# Side-chain recognition between an antibody Fv and a DUF6950 protein

The target is a DUF6950 family protein from Caulobacteraceae.

Target sequence: MLDRFLEEATARRFRDGEWDCQLFPAEWVLRVTGLDPAAEWRGRYSTALGRERILKRGGGPLAVMTKGAESVGLQRTSEPKRGDIGLIRVGGRHYGAVCLGGLWAVATSKGLAAVKPDEVERAWGGAAWLSS

Starting Fv, each chain numbered sequentially: VH: EVKLVESGGGLVKPGGSLKLSCAASGFDFSYYSMSWVRQSPEKRLEWVAEVKAFSNITYYPDTVTGRFTISRDNAKNILYLEMSSLRSEDTAMYYCTRLDIGFPESISADYWGQGTLVTVSA VL: DILLTQSPASLSASVGETVTITCRASENVGDDLAWYQQKQGKSPQLLVYNAYNLAEGVPSRFSGSGSDTQFSLKINTLQPEDFGTYYCQHSDEKPFTFGGGTKLEIK

Co-folded model of the target and the binder:
């Protein structure tokens, strides 16, 4: 399931509010669970500035992502596995990401990338991931 | 250790065809976009093909569109370049490269093979 | 296509000197510029990405700077192993293109 999702993600065009670095892990969770951790803010912005305003209003990217992950029943993990989601930091910036194992997948304006993060600020998974 | 090893170069007449291979090891091959870069006898560098990470989506510059085909076999960790309708200006050293996204968003070839020489001559 | 113009085309300098190589883009490429070093008989190697970030293992005497249309690669305290040809490359849009190269000769 994850490999097919990543293949499909490569064809997606980066677009704030529809497909971006914050929505990418939410799309994966939606695919696996049928529940949208981004339901409250999906489609509420169309620019990078709009995205930043929503994140600021929500208390920053960690708070927003935590609320979203908890709203669909994901649990915090300190040992992320393939298919878990997280908030990572690379080059001083935060990204929503999907764990690949040793690397993390991130949607960027230049495409889908696998990266080794400077830091995994927080990660979430759940018993539902046993199927993936 | 990341390793890229090209093969399949040689001498070919104009109008001919050739298939290059690149054996990749030391990294998760399917997670990286891969490319071919050529270097002319005048030492000019040119990107001639790219295949995206996680997929078989490809890009070509106008100089080779319709004549070159890049492909990848993620199960075998092999990158290919099929070249047809070859011309004298296609004479070059052909390098297999791994592309990486340098944050915040530059794309660069962070690993290069040693190259395989293609000579197109009557 | 975006053209990258490197200058000078060739440069001679002595060990211990500081040299600067420039790259000018015909259109704004932001920070989407990389530098490569190619030693004689070898394949190119990445030195700098994102205009100013050193690739892993690159000595700190190398530095990249600039943005938009004007970029520089600076080599402080030139060492014998630094001679070769240097290329800039942009990744702002397809096709990605390279500069024509700057040959650095140590004398």
């Amino acid at each position: 399931m994850l490999d097919r999702f990543l293949e499909e993600a490569t064809a997606r065009r980066f677009r704030d509010g529809e497909w971006d670095c914050q929505l990418f892990p939410a799309e994966w969770v939606l695919r696996v669970t049928g529940l949208d951790p981004a339901a409250e803010w999906r489609g509420r912005y169309s620019t990078a500035l709009g995205r930043e305003r929503i994140l600021k209003r929500g208390g920053g990217p960690l708070a927003v992502m935590t609320k979203g992950a908890e709203s669909v029943g994901l649990q915090r993990t300190s040992e992320p596995k393939r298919g878990d989601i997280g908030l990572i930091r690379v080059g001083g910036r935060h990204y929503g990401a999907v764990c690949l194992g040793g690397l993390w997948a991130v949607a960027t304006s230049k495409g889908l990338a696998a990266v080794k993060p400077d830091e995994v600020e927080r990660a979430w998974g759940g018993a539902a991931w046993l199927s993936s | 250790e990341v390793k890229l090893v090209e093969s399949g170069g040689g001498l070919v007449k104009p109008g001919g065809s050739l298939k290059l291979s690149c054996a990749a090891s030391g990294f998760d091959f399917s997670y990286y976009s891969m490319s071919w870069v050529r270097q002319s006898p005048e030492k000019r560098l040119e990107w001639v093909a790219e295949v995206k990470a996680f997929s078989n989506i490809t890009y070509y510059p106008d100089t080779v569109t319709g004549r070159f085909t890049i492909s990848r076999d993620n199960a075998k960790n092999i990158l290919y370049l099929e070249m047809s309708s070859l011309r004298s200006e296609d004479t070059a050293m052909y390098y297999c490269t791994r592309l990486d996204i340098g944050f915040p968003e530059s794309i660069s070839a962070d690993y290069w093979g040693q190259g395989t020489l293609v000579t197109v001559s009557a | 296509d975006i053209l990258l113009t490197q200058s000078p085309a060739s440069l001679s300098a002595s060990v211990g000197e500081t040299v600067t190589i420039t790259c000018r883009a015909s259109e704004n490429v932001g920070d989407d510029l990389a530098w490569y070093q190619q030693k004689q008989g070898k394949s190119p190697q990445l030195l700098v990405y994102n205009a100013y970030n050193l690739a892993e293992g690159v000595p700190s005497r190398f530095s990249g700077s600039g943005s938009d249309t004007q970029f520089s690669l600076k080599i402080n305290t030139l060492q014998p192993e630094d001679f070769g040809t240097y290329y800039c490359q942009h990744s702002d849009e397809k096709p990605f293109t390279f500069g024509g190269g700057t040959k650095l000769e140590i004398k």

Every structure and binding effect described here is computed, and none is measured.

## CDR-H3 and the surrounding loops

The first design carries heavy p.Phe103Ile/light p.Asp92Val. Heavy Phe103, in CDR-H3, lies against target Val90, Tyr95, Thr108 and Val115, while light Asp92, in CDR-L3, grazes target Lys110. The variant's predicted engagement with the target fades relative to the start, which remains the running best. No reliable pose emerges. Isoleucine may cover this largely nonpolar patch less well than a ring, though either edit could be responsible.

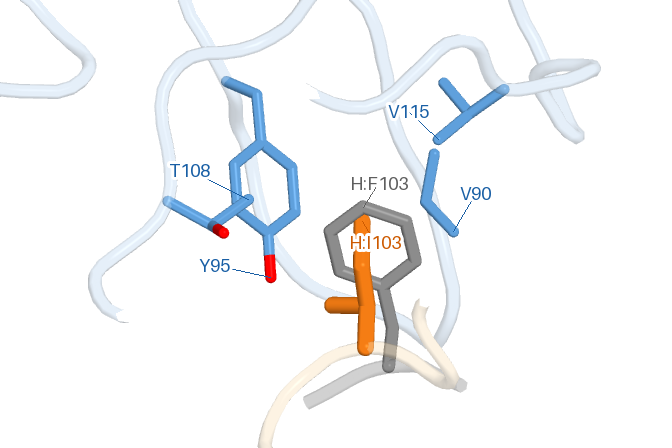
Heavy p.Phe103Ile beside target Val90, Tyr95, Thr108 and Val115, with the old side chain gray, the new one orange and target residues blue. Dashes in these pictures mark polar contacts in a single prediction; a bond that most other predictions lack is treated as absent in the text.

Next comes heavy p.Tyr32Arg/p.Pro104Val. Tyr32, in CDR-H1, brushes target Leu103, and Pro104, in CDR-H3, rests on target Arg93. With both edits in place, predicted binding falls. The complex is too uncertain to read, but a charge beside leucine or a loosened loop could contribute.

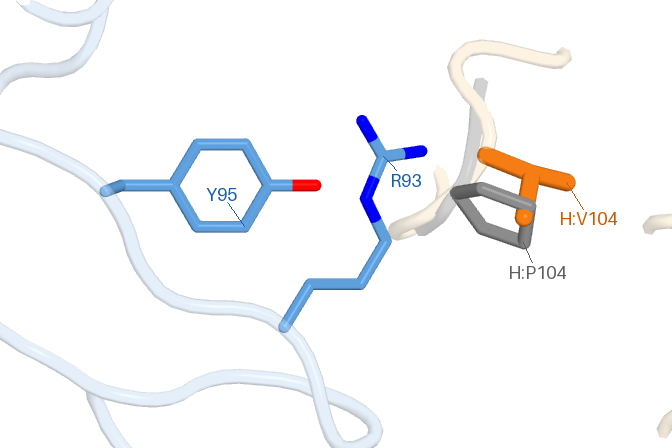
Heavy p.Pro104Val near target Arg93 and Tyr95.

Light p.Asp92Gln neutralizes a residue at the fringe of target Lys110. According to the prediction, the binder is about as good at holding the target, and the edit is not kept. Glutamine makes the same glancing contact, while heavy Ile101 leaves that lysine. The charge at light 92 appears dispensable.

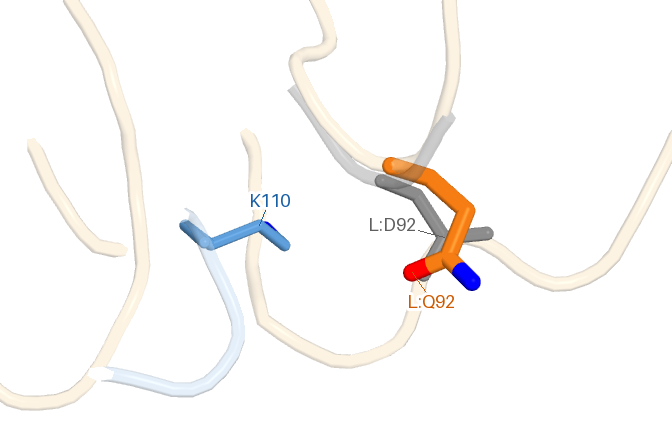
Light p.Asp92Gln near target Lys110.

Heavy p.Pro104Trp alone replaces the proline against target Arg93. The computed binding call is a loss. Tryptophan can stack on arginine, but no dependable arrangement appears here. Proline's backbone constraint may help shape CDR-H3.

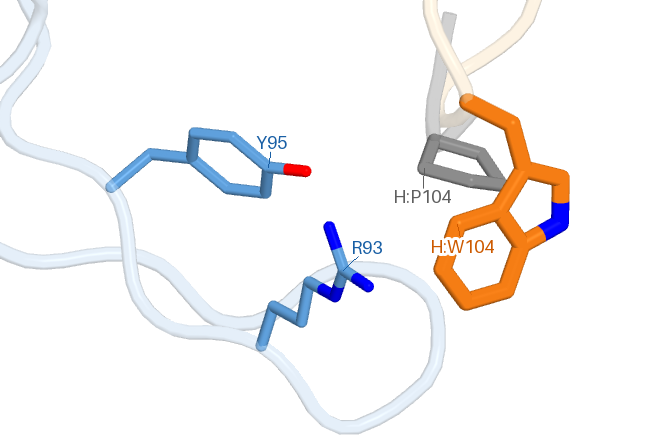
Heavy p.Pro104Trp near target Arg93 and Tyr95.

In heavy p.Lys52Arg/p.Ile107Met, the original CDR-H2 lysine meets target Thr10 and the CDR-H3 isoleucine meets target Lys110. The pair compromises predicted affinity. The pose is unresolved. Charge and hydrophobicity are conserved, so side-chain shape may matter at one or both sites.

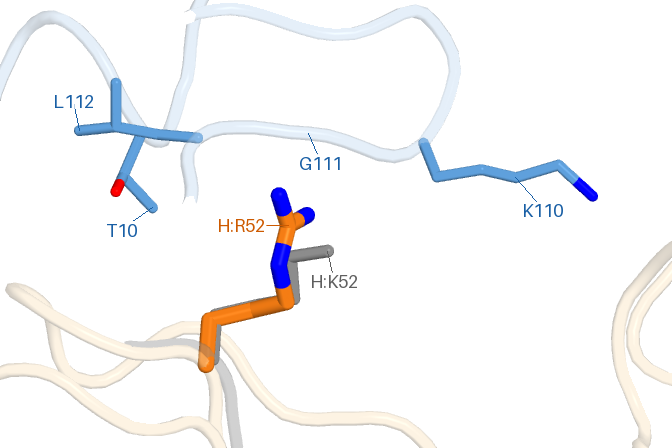
Heavy p.Lys52Arg with target Thr10, Lys110, Gly111 and Leu112.

Heavy p.Tyr31Val/p.Ile101Tyr alters CDR-H1 and CDR-H3. Tyr31 hydrogen-bonds to target Arg82 and covers target Leu100, Leu103 and Ala114, while Ile101 contacts target Lys110 and Ala113. Modelled engagement weakens. No new contacts can be trusted, but valine may be too short for the leucine patch, or tyrosine too bulky at 101.

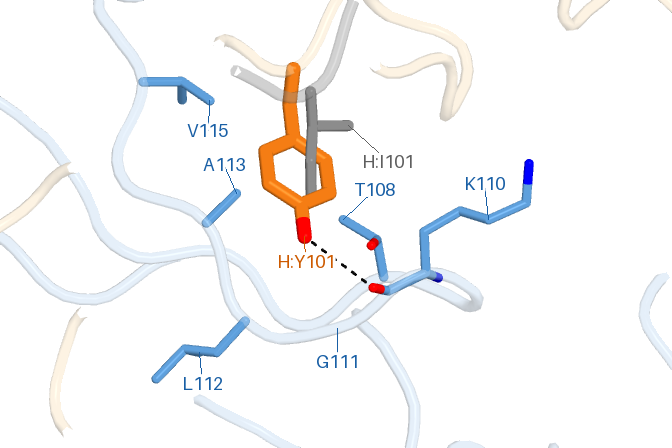
Heavy p.Ile101Tyr with target Thr108, Lys110, Ala113 and Val115.

## CDR-H2 at the target helix, and CDR-H3 at the strands

Heavy p.Phe54Val shrinks a CDR-H2 residue that bridges target Leu6, in a helix, and target Leu100 and Leu112. With valine in place, predicted binding falls steeply. The model cannot place the binder with confidence. Within this version of the loop, the ring probably supplies hydrophobic coverage that valine cannot.

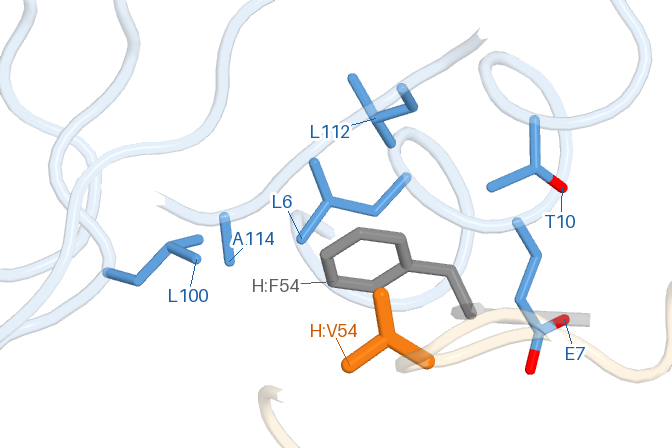
Heavy p.Phe54Val among target Leu6, Thr10, Leu100 and Leu112.

Heavy p.Pro104Leu/light p.Asp32Gly replaces the proline on target Arg93 and the CDR-L1 aspartate that forms a salt bridge with target Lys110. The prediction makes this binder worse at holding the target. Its pose is uncertain. Glycine cannot keep the salt bridge, though losing proline could also explain the decline.

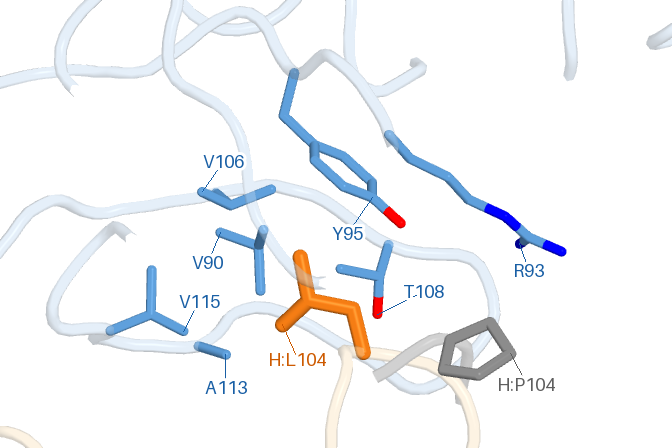
Heavy p.Pro104Leu with target Val90, Arg93 and Tyr95.

Heavy p.Phe54Thr/p.Ile101Gln puts polar groups where phenylalanine meets the target's leucines and isoleucine meets target Lys110 and Ala113. The computed call is a large loss. No credible complex results, plausibly because polar groups are costly to bury against nonpolar surfaces.

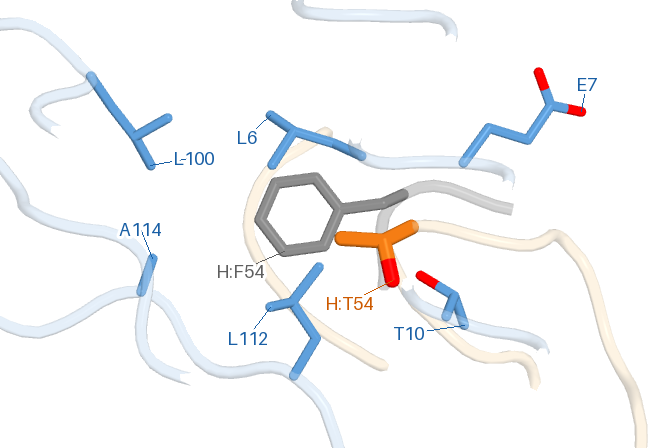
Heavy p.Phe54Thr, laid onto the earlier design's pose, near target Leu6, Leu100 and Leu112.

Heavy p.Ile57Met/p.Pro104Asp changes the CDR-H2 contact with target Thr10 and Ala11, along with the proline beside target Arg93. These edits severely compromise predicted affinity. Aspartate might pair with arginine, but no settled pose supports this. Altered loop shape or poorer helix packing could be responsible.

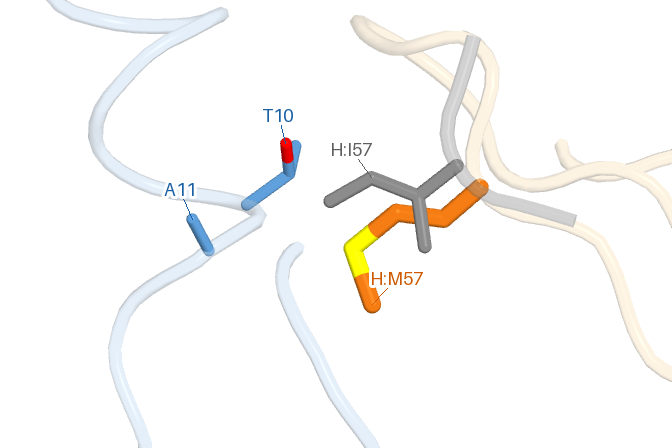
Heavy p.Ile57Met beside target Thr10 and Ala11.

Heavy p.Phe54Gly/p.Phe103Val removes the ring on the target's leucines and the ring on the patch around target Tyr95. Predicted engagement fades sharply. The binder's placement is unclear, and stripping so much nonpolar surface is a likely cause.

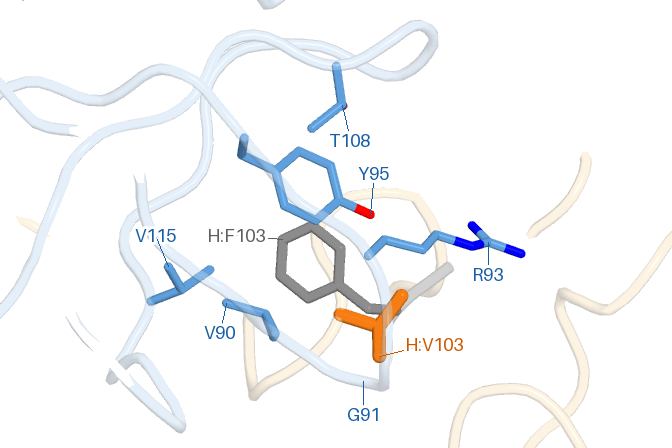
Heavy p.Phe103Val with target Val90, Tyr95, Thr108 and Val115.

## The light chain at target Lys110

Light p.Ser91Asp changes a CDR-L3 residue whose backbone hydrogen-bonds to target Lys110. With aspartate in place, predicted binding rises, and this design becomes the running best. The backbone bond persists and the side chain adds a salt bridge, so the lysine now pairs with light Asp32 and Asp91. This charge complementarity probably explains the gain.

CDR-H3 also adjusts. Heavy Ile101 reaches target Gly111, heavy Pro104 leaves target Arg93, and heavy Glu105 trades its backbone bond to target Lys110 for a hydrogen bond to target Tyr95.

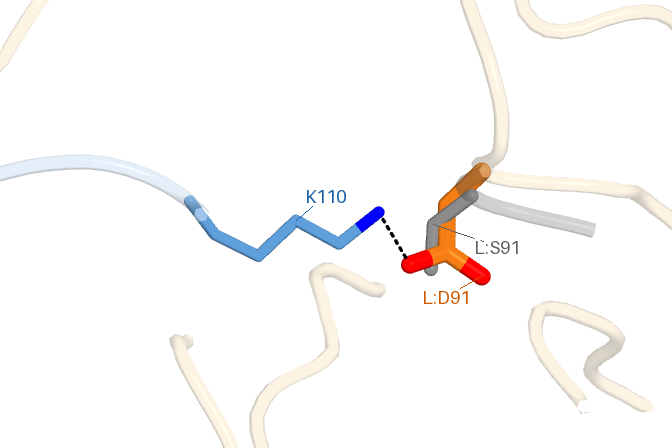
Light p.Ser91Asp beside target Lys110.

## The heavy chain's nonpolar contacts

On this background, heavy p.Phe54Ile/p.Ile101Leu changes the contacts with target Leu6, Leu100 and Leu112, and with target Lys110, Gly111 and Ala113. According to the prediction, the binder is far worse at holding the target. No trustworthy pose is found. Both sites stay hydrophobic, which suggests a mismatch of shape in this setting.

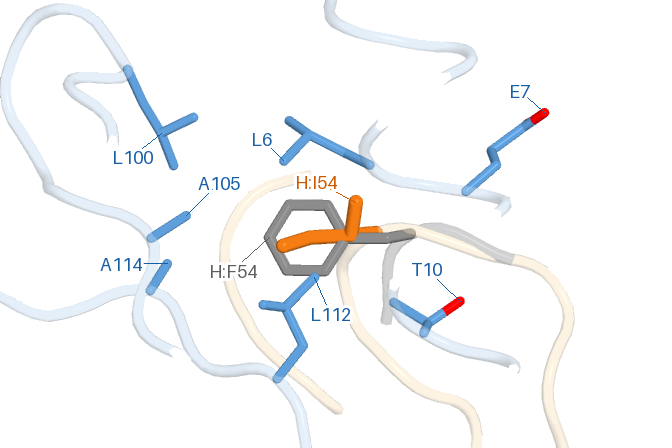
Heavy p.Phe54Ile among target Leu6, Glu7, Leu100 and Leu112.

Heavy p.Ala53Leu/p.Asn56Asp edits CDR-H2, where Ala53 only skims target Thr10 and Asn56 has no lasting target contact. The computed call is a gain, and both edits join the running best. Leu53 reaches target Leu112, and its backbone hydrogen-bonds to target Thr10, while Asp56 still makes no stable contact. Heavy Phe54 loses target Leu100, and heavy Phe103 loses target Val106. Leucine plausibly fills spare room, although neither edit is tested alone.

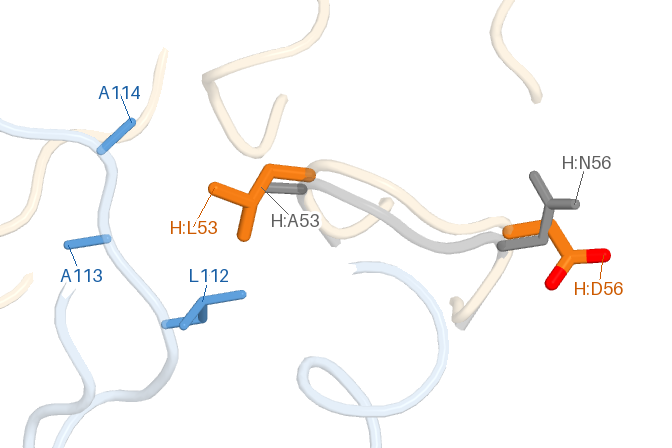
Heavy p.Ala53Leu/p.Asn56Asp with target Leu112, Ala113 and Ala114.

Heavy p.Tyr31Leu/p.Phe54Ile follows. By now Tyr31 hydrogen-bonds to the backbone of target Leu100 and covers target Leu100, Leu103 and Ala114, while Phe54 touches target Leu6 and Leu112. The pair boosts predicted affinity and is carried forward. Leu31 keeps the nonpolar contacts without the hydrogen bond, and Ile54 sits against target Leu6 and Glu7.

Around target Thr10, heavy Ser55 gains a hydrogen bond, heavy Lys52 withdraws, and heavy Leu53 exchanges its backbone bond for packing. Leu53 also leaves target Leu112, and heavy Ile101 gains target Thr108. Ile54 belonged to a much poorer design earlier, so its fit probably depends on its company: Leu31, Leu53, Asp56 or the retained Ile101.

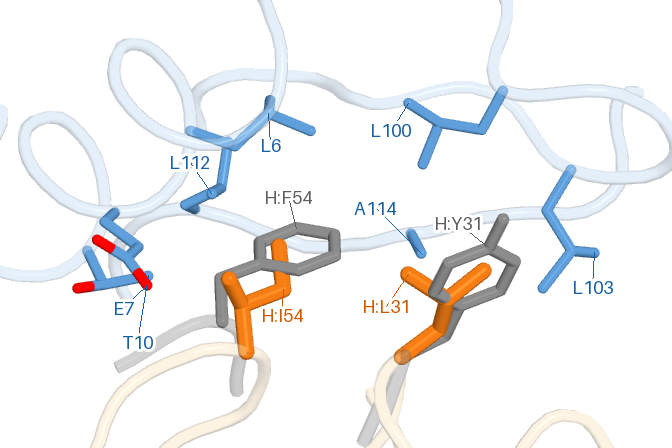
Heavy p.Tyr31Leu/p.Phe54Ile with target Leu6, Glu7, Leu100, Leu103 and Ala114.

Heavy p.Ile101Leu alone moves the branch point of a side chain lying on target Thr108 and Ala113. Predicted engagement fades, and Ile101 stays. Leucine touches the same residues, so the contacts do not explain the loss. Isoleucine's branching may suit the loop better.

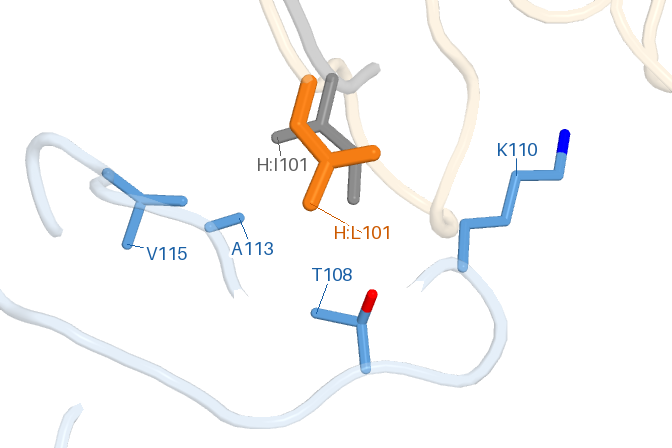
Heavy p.Ile101Leu beside target Thr108 and Ala113.

## The interface as a whole

The best design overall combines heavy p.Tyr31Leu/p.Ala53Leu/p.Phe54Ile/p.Asn56Asp with light p.Ser91Asp. It is predicted to bind far better than the start, with moderate confidence in the modelled interface.

Final sequence: VH: EVKLVESGGGLVKPGGSLKLSCAASGFDFSLYSMSWVRQSPEKRLEWVAEVKLISDITYYPDTVTGRFTISRDNAKNILYLEMSSLRSEDTAMYYCTRLDIGFPESISADYWGQGTLVTVSA VL: DILLTQSPASLSASVGETVTITCRASENVGDDLAWYQQKQGKSPQLLVYNAYNLAEGVPSRFSGSGSDTQFSLKINTLQPEDFGTYYCQHDDEKPFTFGGGTKLEIK

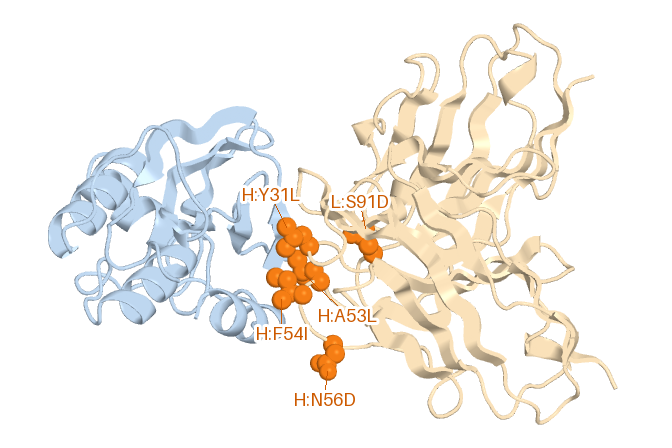
The final complex, with the target pale blue, the binder pale orange and side chains that differ from the start as orange spheres.

The predictions favor acidic side chains at light 32 and 91 around target Lys110, with heavy Ile107 alongside. Heavy Glu105 supplies further polar contacts, ending with a salt bridge to target Arg93 and hydrogen bonds to target Tyr95 and Ser109.

Elsewhere they favor closely fitted nonpolar groups: heavy Leu31 on target Leu100, Leu103 and Ala114; heavy Ile101 on target Thr108 and Ala113; and heavy Phe103 on target Val90, Tyr95 and Val115. Heavy Leu53, Ile54 and Ile57 line the target helix, where heavy Ser55 hydrogen-bonds to Thr10.

They disfavor small or polar residues at heavy 54 and replacements of heavy Ile101 or Pro104. Shrinking heavy Phe103 also looks unfavorable, although it is tested only alongside other edits. Isoleucine at heavy 54 is supported only together with the residues that accompany it in the final design.